Designing a minibinder against nucleoside deoxyribosyltransferase

The target, nucleoside deoxyribosyltransferase: MSGTHQGSSPWHPRFNNQVTLGDTVANQGMFPTPHVYVASSWRNQFQPNVVQALRVAGYSVYDFKNPNGEKGFAWSDIVDDNHDSVSTTEYLDIIAHPLADKGFQRDMNALFASDIVVLVLPCERDAHLELGWAVGAGKQTHILLDNPCKASLMYKMVDFIHPTLEDLLVTLGDADA

The starting binder, 70 residues long: MMDPKLVRKARAALRQTRSRGPAATEEFIRRNLNEDEAAEVRRFLAAYREWLDAGGSPEDSEEFLEAYLR

A model of the two together, with the target as the first chain:
Amino acid sequence: MSGTHQGSSPWHPRFNNQVTLGDTVANQGMFPTPHVYVASSWRNQFQPNVVQALRVAGYSVYDFKNPNGEKGFAWSDIVDDNHDSVSTTEYLDIIAHPLADKGFQRDMNALFASDIVVLVLPCERDAHLELGWAVGAGKQTHILLDNPCKASLMYKMVDFIHPTLEDLLVTLGDADA
Amino acid sequence: MMDPKLVRKARAALRQTRSRGPAATEEFIRRNLNEDEAAEVRRFLAAYREWLDAGGSPEDSEEFLEAYLR
């Protein structure tokens, strides 16, 4: 049934084992709402607002800062020093660490399972790699620009570029569409 | 075979039209669609306007889009 865009979404599926489809308990493995992967930076103070706005609109959202309600991967769990400036030998050691493997696989699994990927600027190279992979995988891709923003030619590869959160939310619509 | 990207863009443009009006829709088109995509989406939006003028209900807009894209 379509044509209910202007009403509230009646469906709020959860990412856990429980499935809520309004007043209907239909299928545990079937969620009518799209899953959104939010790619950003730990330092991005606006990212939590974006995650919340998407959830209010009815989307299931993967938040890498709190994956499945738990602590996300942090380089501080592997190295004491600034991981932004290590030798190549040091990098090859730390990227081989089991915690890095676990963090990578968790984020990659969530990215693979997503329907929509939203890059929330500002962010760094890893979030851009996630977005680039999503474009190649045929996912619906969005960039929410920071202001002022840094020019990037390759942003042309995504489906939608947004100057504001309002524009992003209108473009996406409620989760049942 | 449908082009999934064009479907996404047409649906998004429809939402811009319904929620924000023609100026916002034109800015959205210029920003997110190449020339060929823009031509197709503008054609769809013109058909949508005609359908509304003929008595189409805005609540059926998603169904109109699905029928148009078949």
């Amino acid at each position: 049934m379509s044509g209910t865009h202007q009403g509230s979404s009646p469906w709020h599926p959860r990412f856990n084992n429980q499935v809520t489809l309004g007043d209907t308990v239909a299928n545990q493995g079937m969620f009518p709402t799209p899953h959104v992967y939010v790619a950003s930076s730990w330092r991005n103070q606006f990212q939590p607002n974006v995650v919340q706005a998407l959830r209010v609109a009815g989307y299931s959202v993967y938040d890498f800062k709190n994956p499945n309600g738990e602590k996300g991967f942090a380089w501080s769990d592997i190295v004491d020093d600034n991981h932004d400036s290590v030798s190549t030998t040091e990098y090859l050691d730390i990227i081989a660490h089991p915690l890095a493997d676990k963090g990578f696989q968790r984020d990659m699994n969530a990215l693979f399972a997503s329907d929509i990927v939203v890059l929330v600027l500002p962010c760094e190279r890893d979030a851009h790699l996630e977005l680039g992979w999503a474009v190649g995988a045929g996912k619906q891709t969005h960039i929410l620009l920071d202001n002022p923003c840094k020019a990037s030619l390759m942003y042309k590869m995504v489906d939608f570029i947004h100057p504001t959160l309002e524009d992003l939310l209108v473009t996406l619509g409620d989760a049942d569409a | 075979m449908m082009d999934p990207k064009l479907v996404r863009k047409a649906r998004a443009a429809l939402r811009q039209t319904r929620s924000r009006g023609p100026a916002a829709t034109e800015e959205f088109i210029r920003r997110n669609l190449n020339e060929d995509e823009a031509a197709e989406v503008r054609r769809f939006l013109a058909a949508y306007r005609e359908w509304l003028d003929a008595g189409g209900s805005p609540e059926d807009s998603e169904e109109f889009l699905e029928a148009y894209l078949r």

The site on the target comprises strand residues Gln140 and Phe160 to His162, a helix running from Glu166 to Leu172, and neighboring loops that include Gly138, Asp159 and Gly173. The binder meets it with its first two helices. Every structure and binding effect here is computed, not measured. Each candidate is compared with the reference, the best design so far, which is initially the starting binder.

What does S19A+N32F do? The candidate ranks far lower and has no reliable predicted pose. In the reference, binder Ser19 touches target Val170, while Asn32 lies against target Phe160 and hydrogen-bonds to the Ile161 backbone. Phenylalanine cannot make that bond, but either substitution could be responsible.

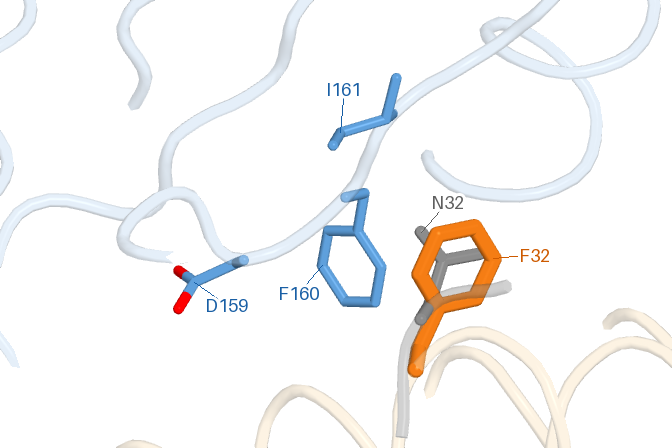
N32F near target Asp159, Phe160 and Ile161, with the old side chain gray, the new one orange and target residues blue. Only one of the repeated predictions is pictured each time, with dashes for its possible hydrogen bonds; a bond that most other predictions lack is treated as absent in the text.

How does Q16I fare? It ranks far lower, with no dependable placement on the target. Gln16, on the binder's first helix, hydrogen-bonds to target Asp167 and Thr171 and rests against Val170. Isoleucine has no polar group to replace the amide, which probably matters here.

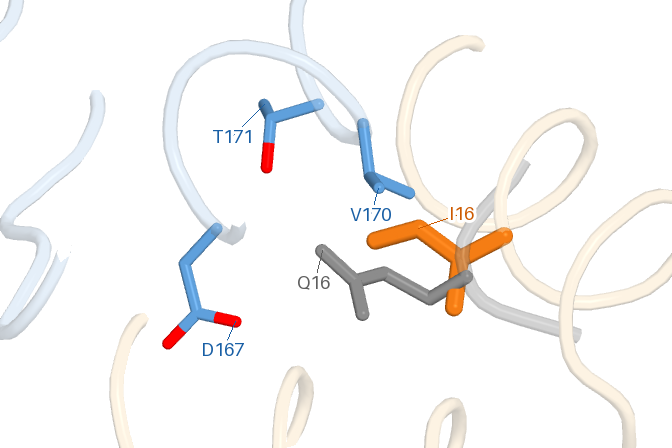
Q16I with target Asp167, Val170 and Thr171.

What follows from R18Y+R31H? The pair ranks far lower. The binder adopts a different pose, in which position 18, previously without a steady contact, reaches target Ala26 and Met30. His31 touches target Asp167 and Val170 but lacks Arg31's salt bridge to Asp167 and hydrogen bond to the Ile161 backbone. Losing these may unsettle the interface, though the two effects cannot be separated.

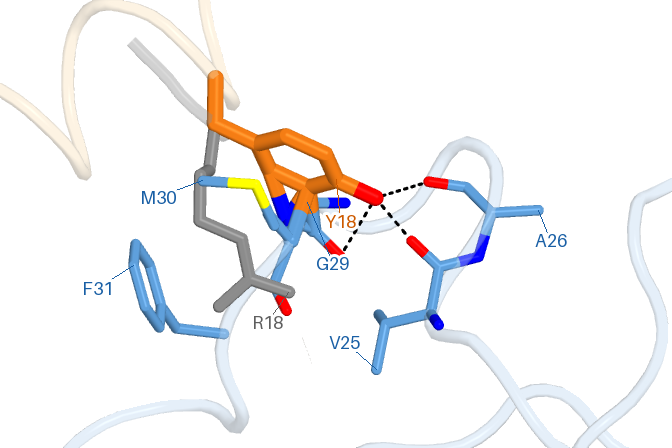
R18Y near target Ala26 and Met30, with the old binder laid onto the new pose.

What happens with Q16S? This candidate ranks far lower, and its pose is uncertain. Serine can hydrogen-bond, but it is probably too short to link target Asp167 and Thr171 as glutamine does.

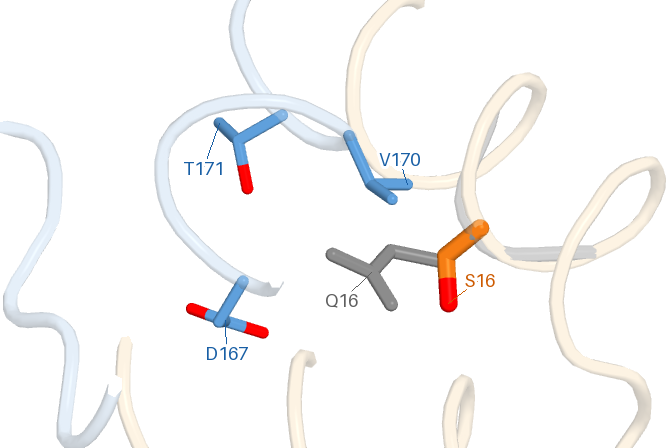
Q16S on the earlier pose, with target Asp167, Val170 and Thr171.

Does E59K change anything? It ranks about the same, so the reference stays. Neither side chain at this binder loop position holds a steady target contact, which may explain why reversing the charge is tolerated.

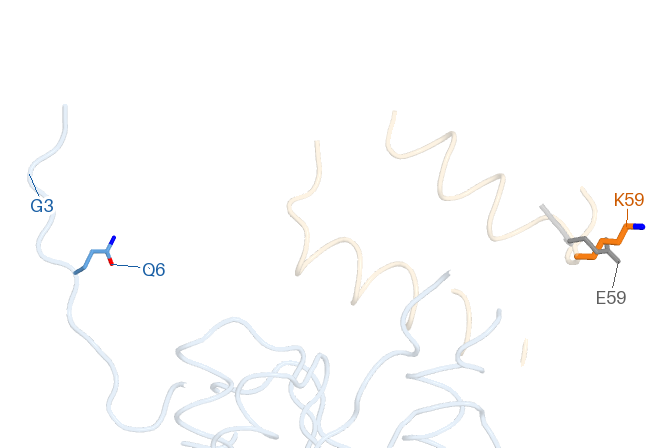
E59K with target Gly3 and Gln6.

Where does R15L land? It ranks far lower. Binder Arg15 lies along target Val170, Leu172 and Gly173 and hydrogen-bonds to the backbone of Thr171 and Leu172. The end of a helix typically exposes carbonyl oxygens, good partners for arginine. Leucine cannot bond to them and only grazes this stretch.

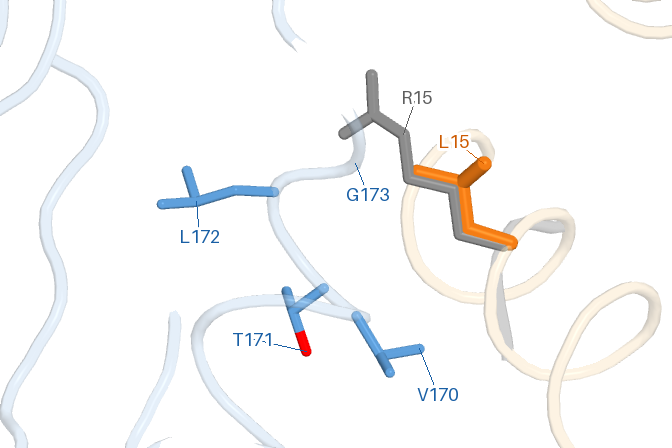
R15L with target Val170 to Gly173, the old binder laid onto the new pose.

What about R8E+R15A? The candidate ranks far lower, and no trustworthy pose emerges. Binder Arg8 forms a salt bridge with target Asp159, hydrogen-bonds to the Gly138 backbone and touches Gln140. Glutamate would put a negative charge beside Asp159, while alanine removes Arg15's hydrogen bonds. Both are plausible causes.

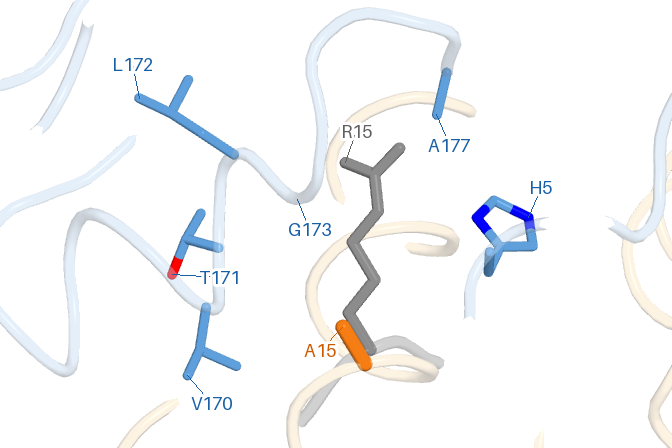
R15A on the earlier pose, with target Val170 to Gly173.

How does R15Q+E62R compare? It ranks far lower, without a settled pose. Glutamine is polar, but shorter than arginine and uncharged, so it may hold the end of the target helix poorly. Glu62, on the binder's fourth helix, has no steady target contact, making position 15 the likelier cause.

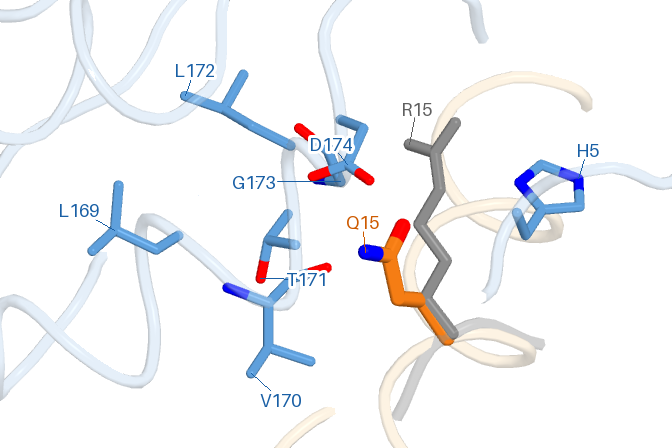
R15Q on the earlier pose, with target Leu169 to Asp174.

What is the effect of R8I? It ranks far lower and cannot be placed with confidence. Isoleucine offers neither the salt bridge to target Asp159 nor the hydrogen bond to Gly138, suggesting that this edge of the site needs arginine's charged tip.

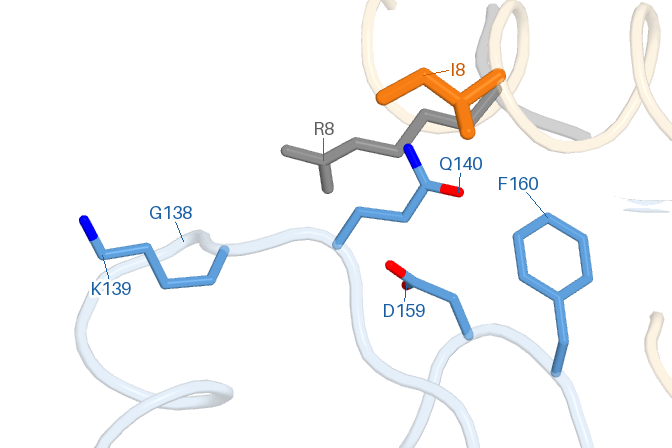
R8I on the earlier pose, with target Gly138, Gln140 and Asp159.

How does S19Q+E63A turn out? It ranks higher and becomes the reference, so both substitutions carry forward. The pose shifts, with binder Gln19 touching target Val170 as serine did. Position 63, on the fourth helix, has no steady contact before or after. The longer glutamine may cover the valine better, but neither substitution can be credited alone.

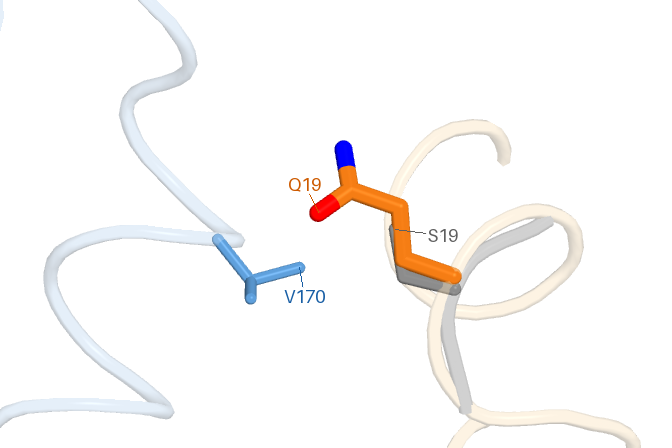
S19Q with target Val170, the old binder laid onto the new pose.

What does S57D+E66R bring? Its rank is essentially unchanged, and it is not kept. The pose shifts, but these binder positions, in a loop and the fourth helix, remain without steady target contacts.

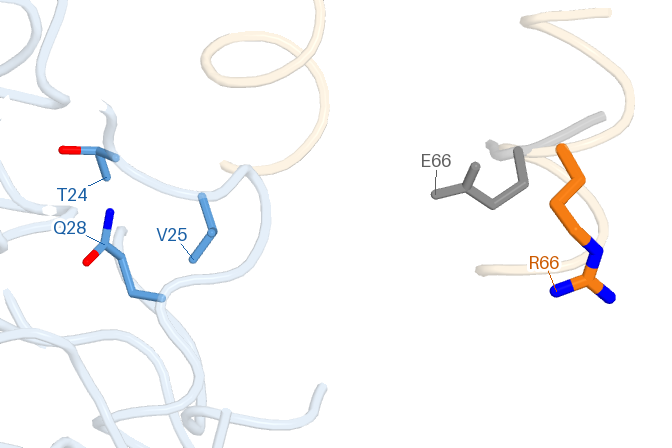
E66R with target Thr24, Val25 and Gln28.

And R15M+W51L? This candidate ranks far lower. Met15 keeps only the contact with target Val170, giving up both backbone hydrogen bonds, and in the shifted pose binder Ala12 loses touch with target Thr171. Length without hydrogen-bond donors seems insufficient. Position 51 has no steady target contact, although replacing its tryptophan could disturb the binder's fold.

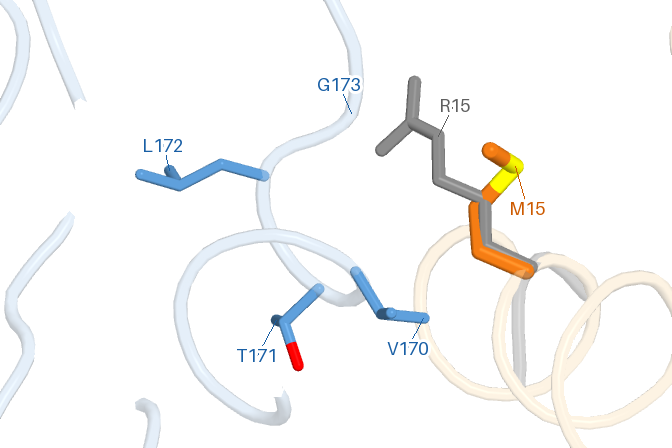
R15M with target Val170 to Gly173.

What comes of A24V? It ranks higher and is carried forward in the new reference. Neither alanine nor valine at this second-helix position makes a steady target contact, but the pose shifts. Binder Arg8 now touches target Phe160, Gln16 adds a hydrogen bond to the Asp167 backbone, and Arg20 meets Glu166. The benefit appears indirect, perhaps because the bulkier valine adjusts how the binder's helices sit.

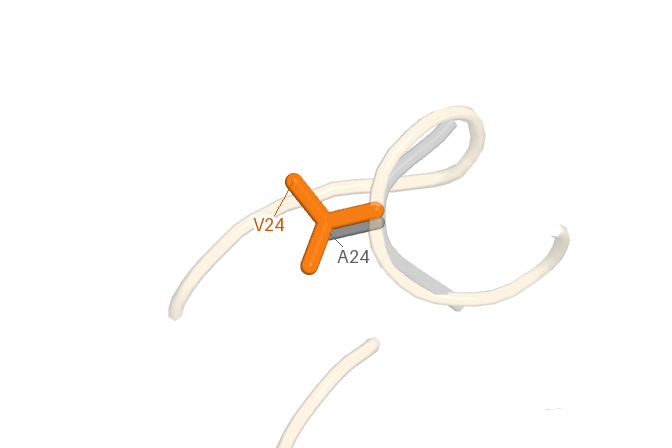
A24V, with no target residue close enough to be drawn.

How does F28Y perform? It ranks far lower. Phe28, on the binder's second helix, nestles against target Phe160 and Thr171, whereas tyrosine keeps only Phe160. The added hydroxyl may be too bulky here, or costly to bury without a partner.

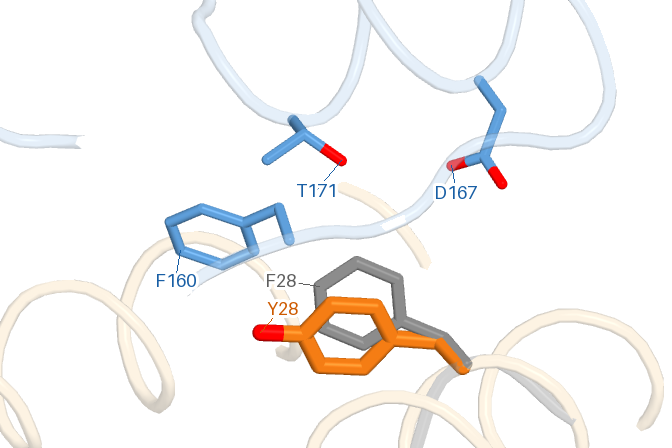
F28Y with target Phe160, Asp167 and Thr171.

Where does Q16M stand? It ranks far lower. Methionine still touches target Asp167, Val170 and Thr171, but glutamine's hydrogen bonds are gone, and binder Arg20 loses its packing against Asp167. Together with isoleucine and serine, this suggests that position 16 needs both reach and polarity.

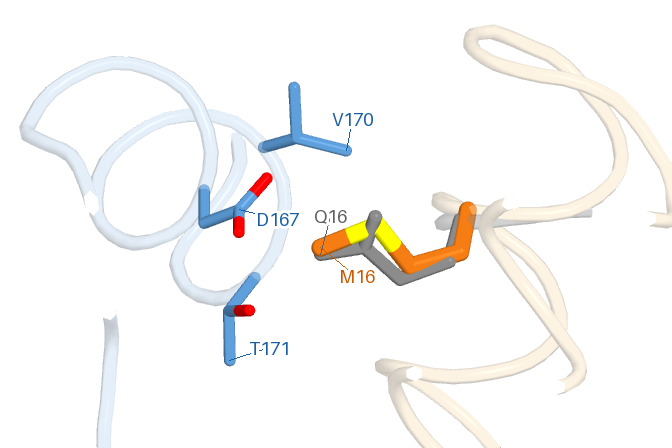
Q16M with target Asp167, Val170 and Thr171.

What results from F28Q? The candidate ranks far lower, leaving no convincing pose. Glutamine replaces the ring that lies against target Phe160 and Thr171 with a flexible polar chain. As with tyrosine, a polar group seems ill suited to this spot.

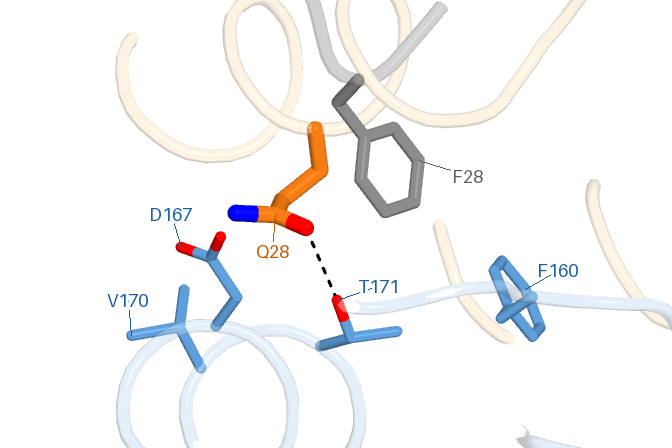
F28Q with target Phe160, Asp167, Val170 and Thr171.

What does R11T+E66M do? It ranks far lower. The binder takes a different pose, in which Thr11 merely brushes target Val25 and Met66 has no steady contact. Neither original residue had one either, so the contacts do not explain the drop.

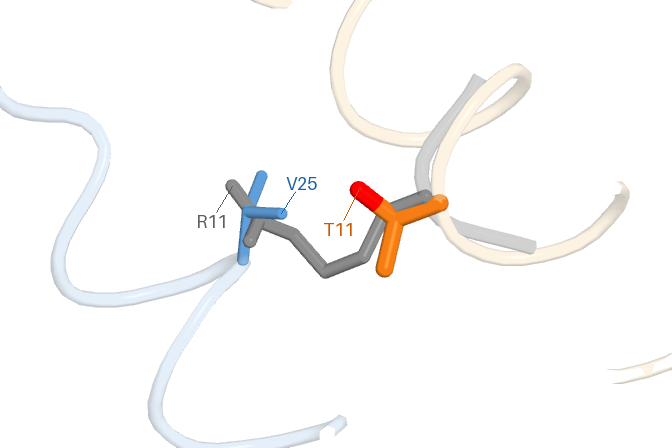
R11T with target Val25, the old binder laid onto the new pose.

The best design overall carries S19Q+A24V+E63A. It ranks far higher than the starting binder, and its interface is predicted with confidence.

Its sequence: MMDPKLVRKARAALRQTRQRGPAVTEEFIRRNLNEDEAAEVRRFLAAYREWLDAGGSPEDSEAFLEAYLR

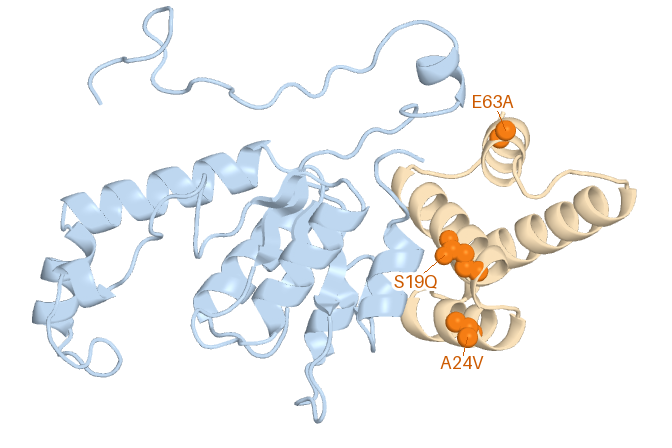
The final complex, with the target pale blue, the binder pale orange and side chains that differ from the start as orange spheres.

So what does this target want from a binder? The predictions favor positive side chains facing its acidic residues: binder Lys5, Arg8 and Lys9 around Asp159, Arg20 at Glu166 and Asp167, and Arg31 at Asp167. They also favor long hydrogen-bond donors, with Arg15 reaching the backbone of target Thr171 and Leu172, and Gln16 linking Asp167 and Thr171. Binder Phe28 and Ala12 supply nonpolar contact with target Phe160 and Thr171, while Arg31 and Asn32 bond to the Ile161 backbone. Of all these, only positions 8, 15, 16 and 28 are tested singly.

Around that core, the predictions favor valine at binder position 24 and, as a pair, Gln19 with Ala63. They argue against nonpolar or shorter replacements at positions 8, 15 and 16, and against polar groups at 28. Positions without target contacts are not automatically free to change, since substitutions there can raise or lower the rank.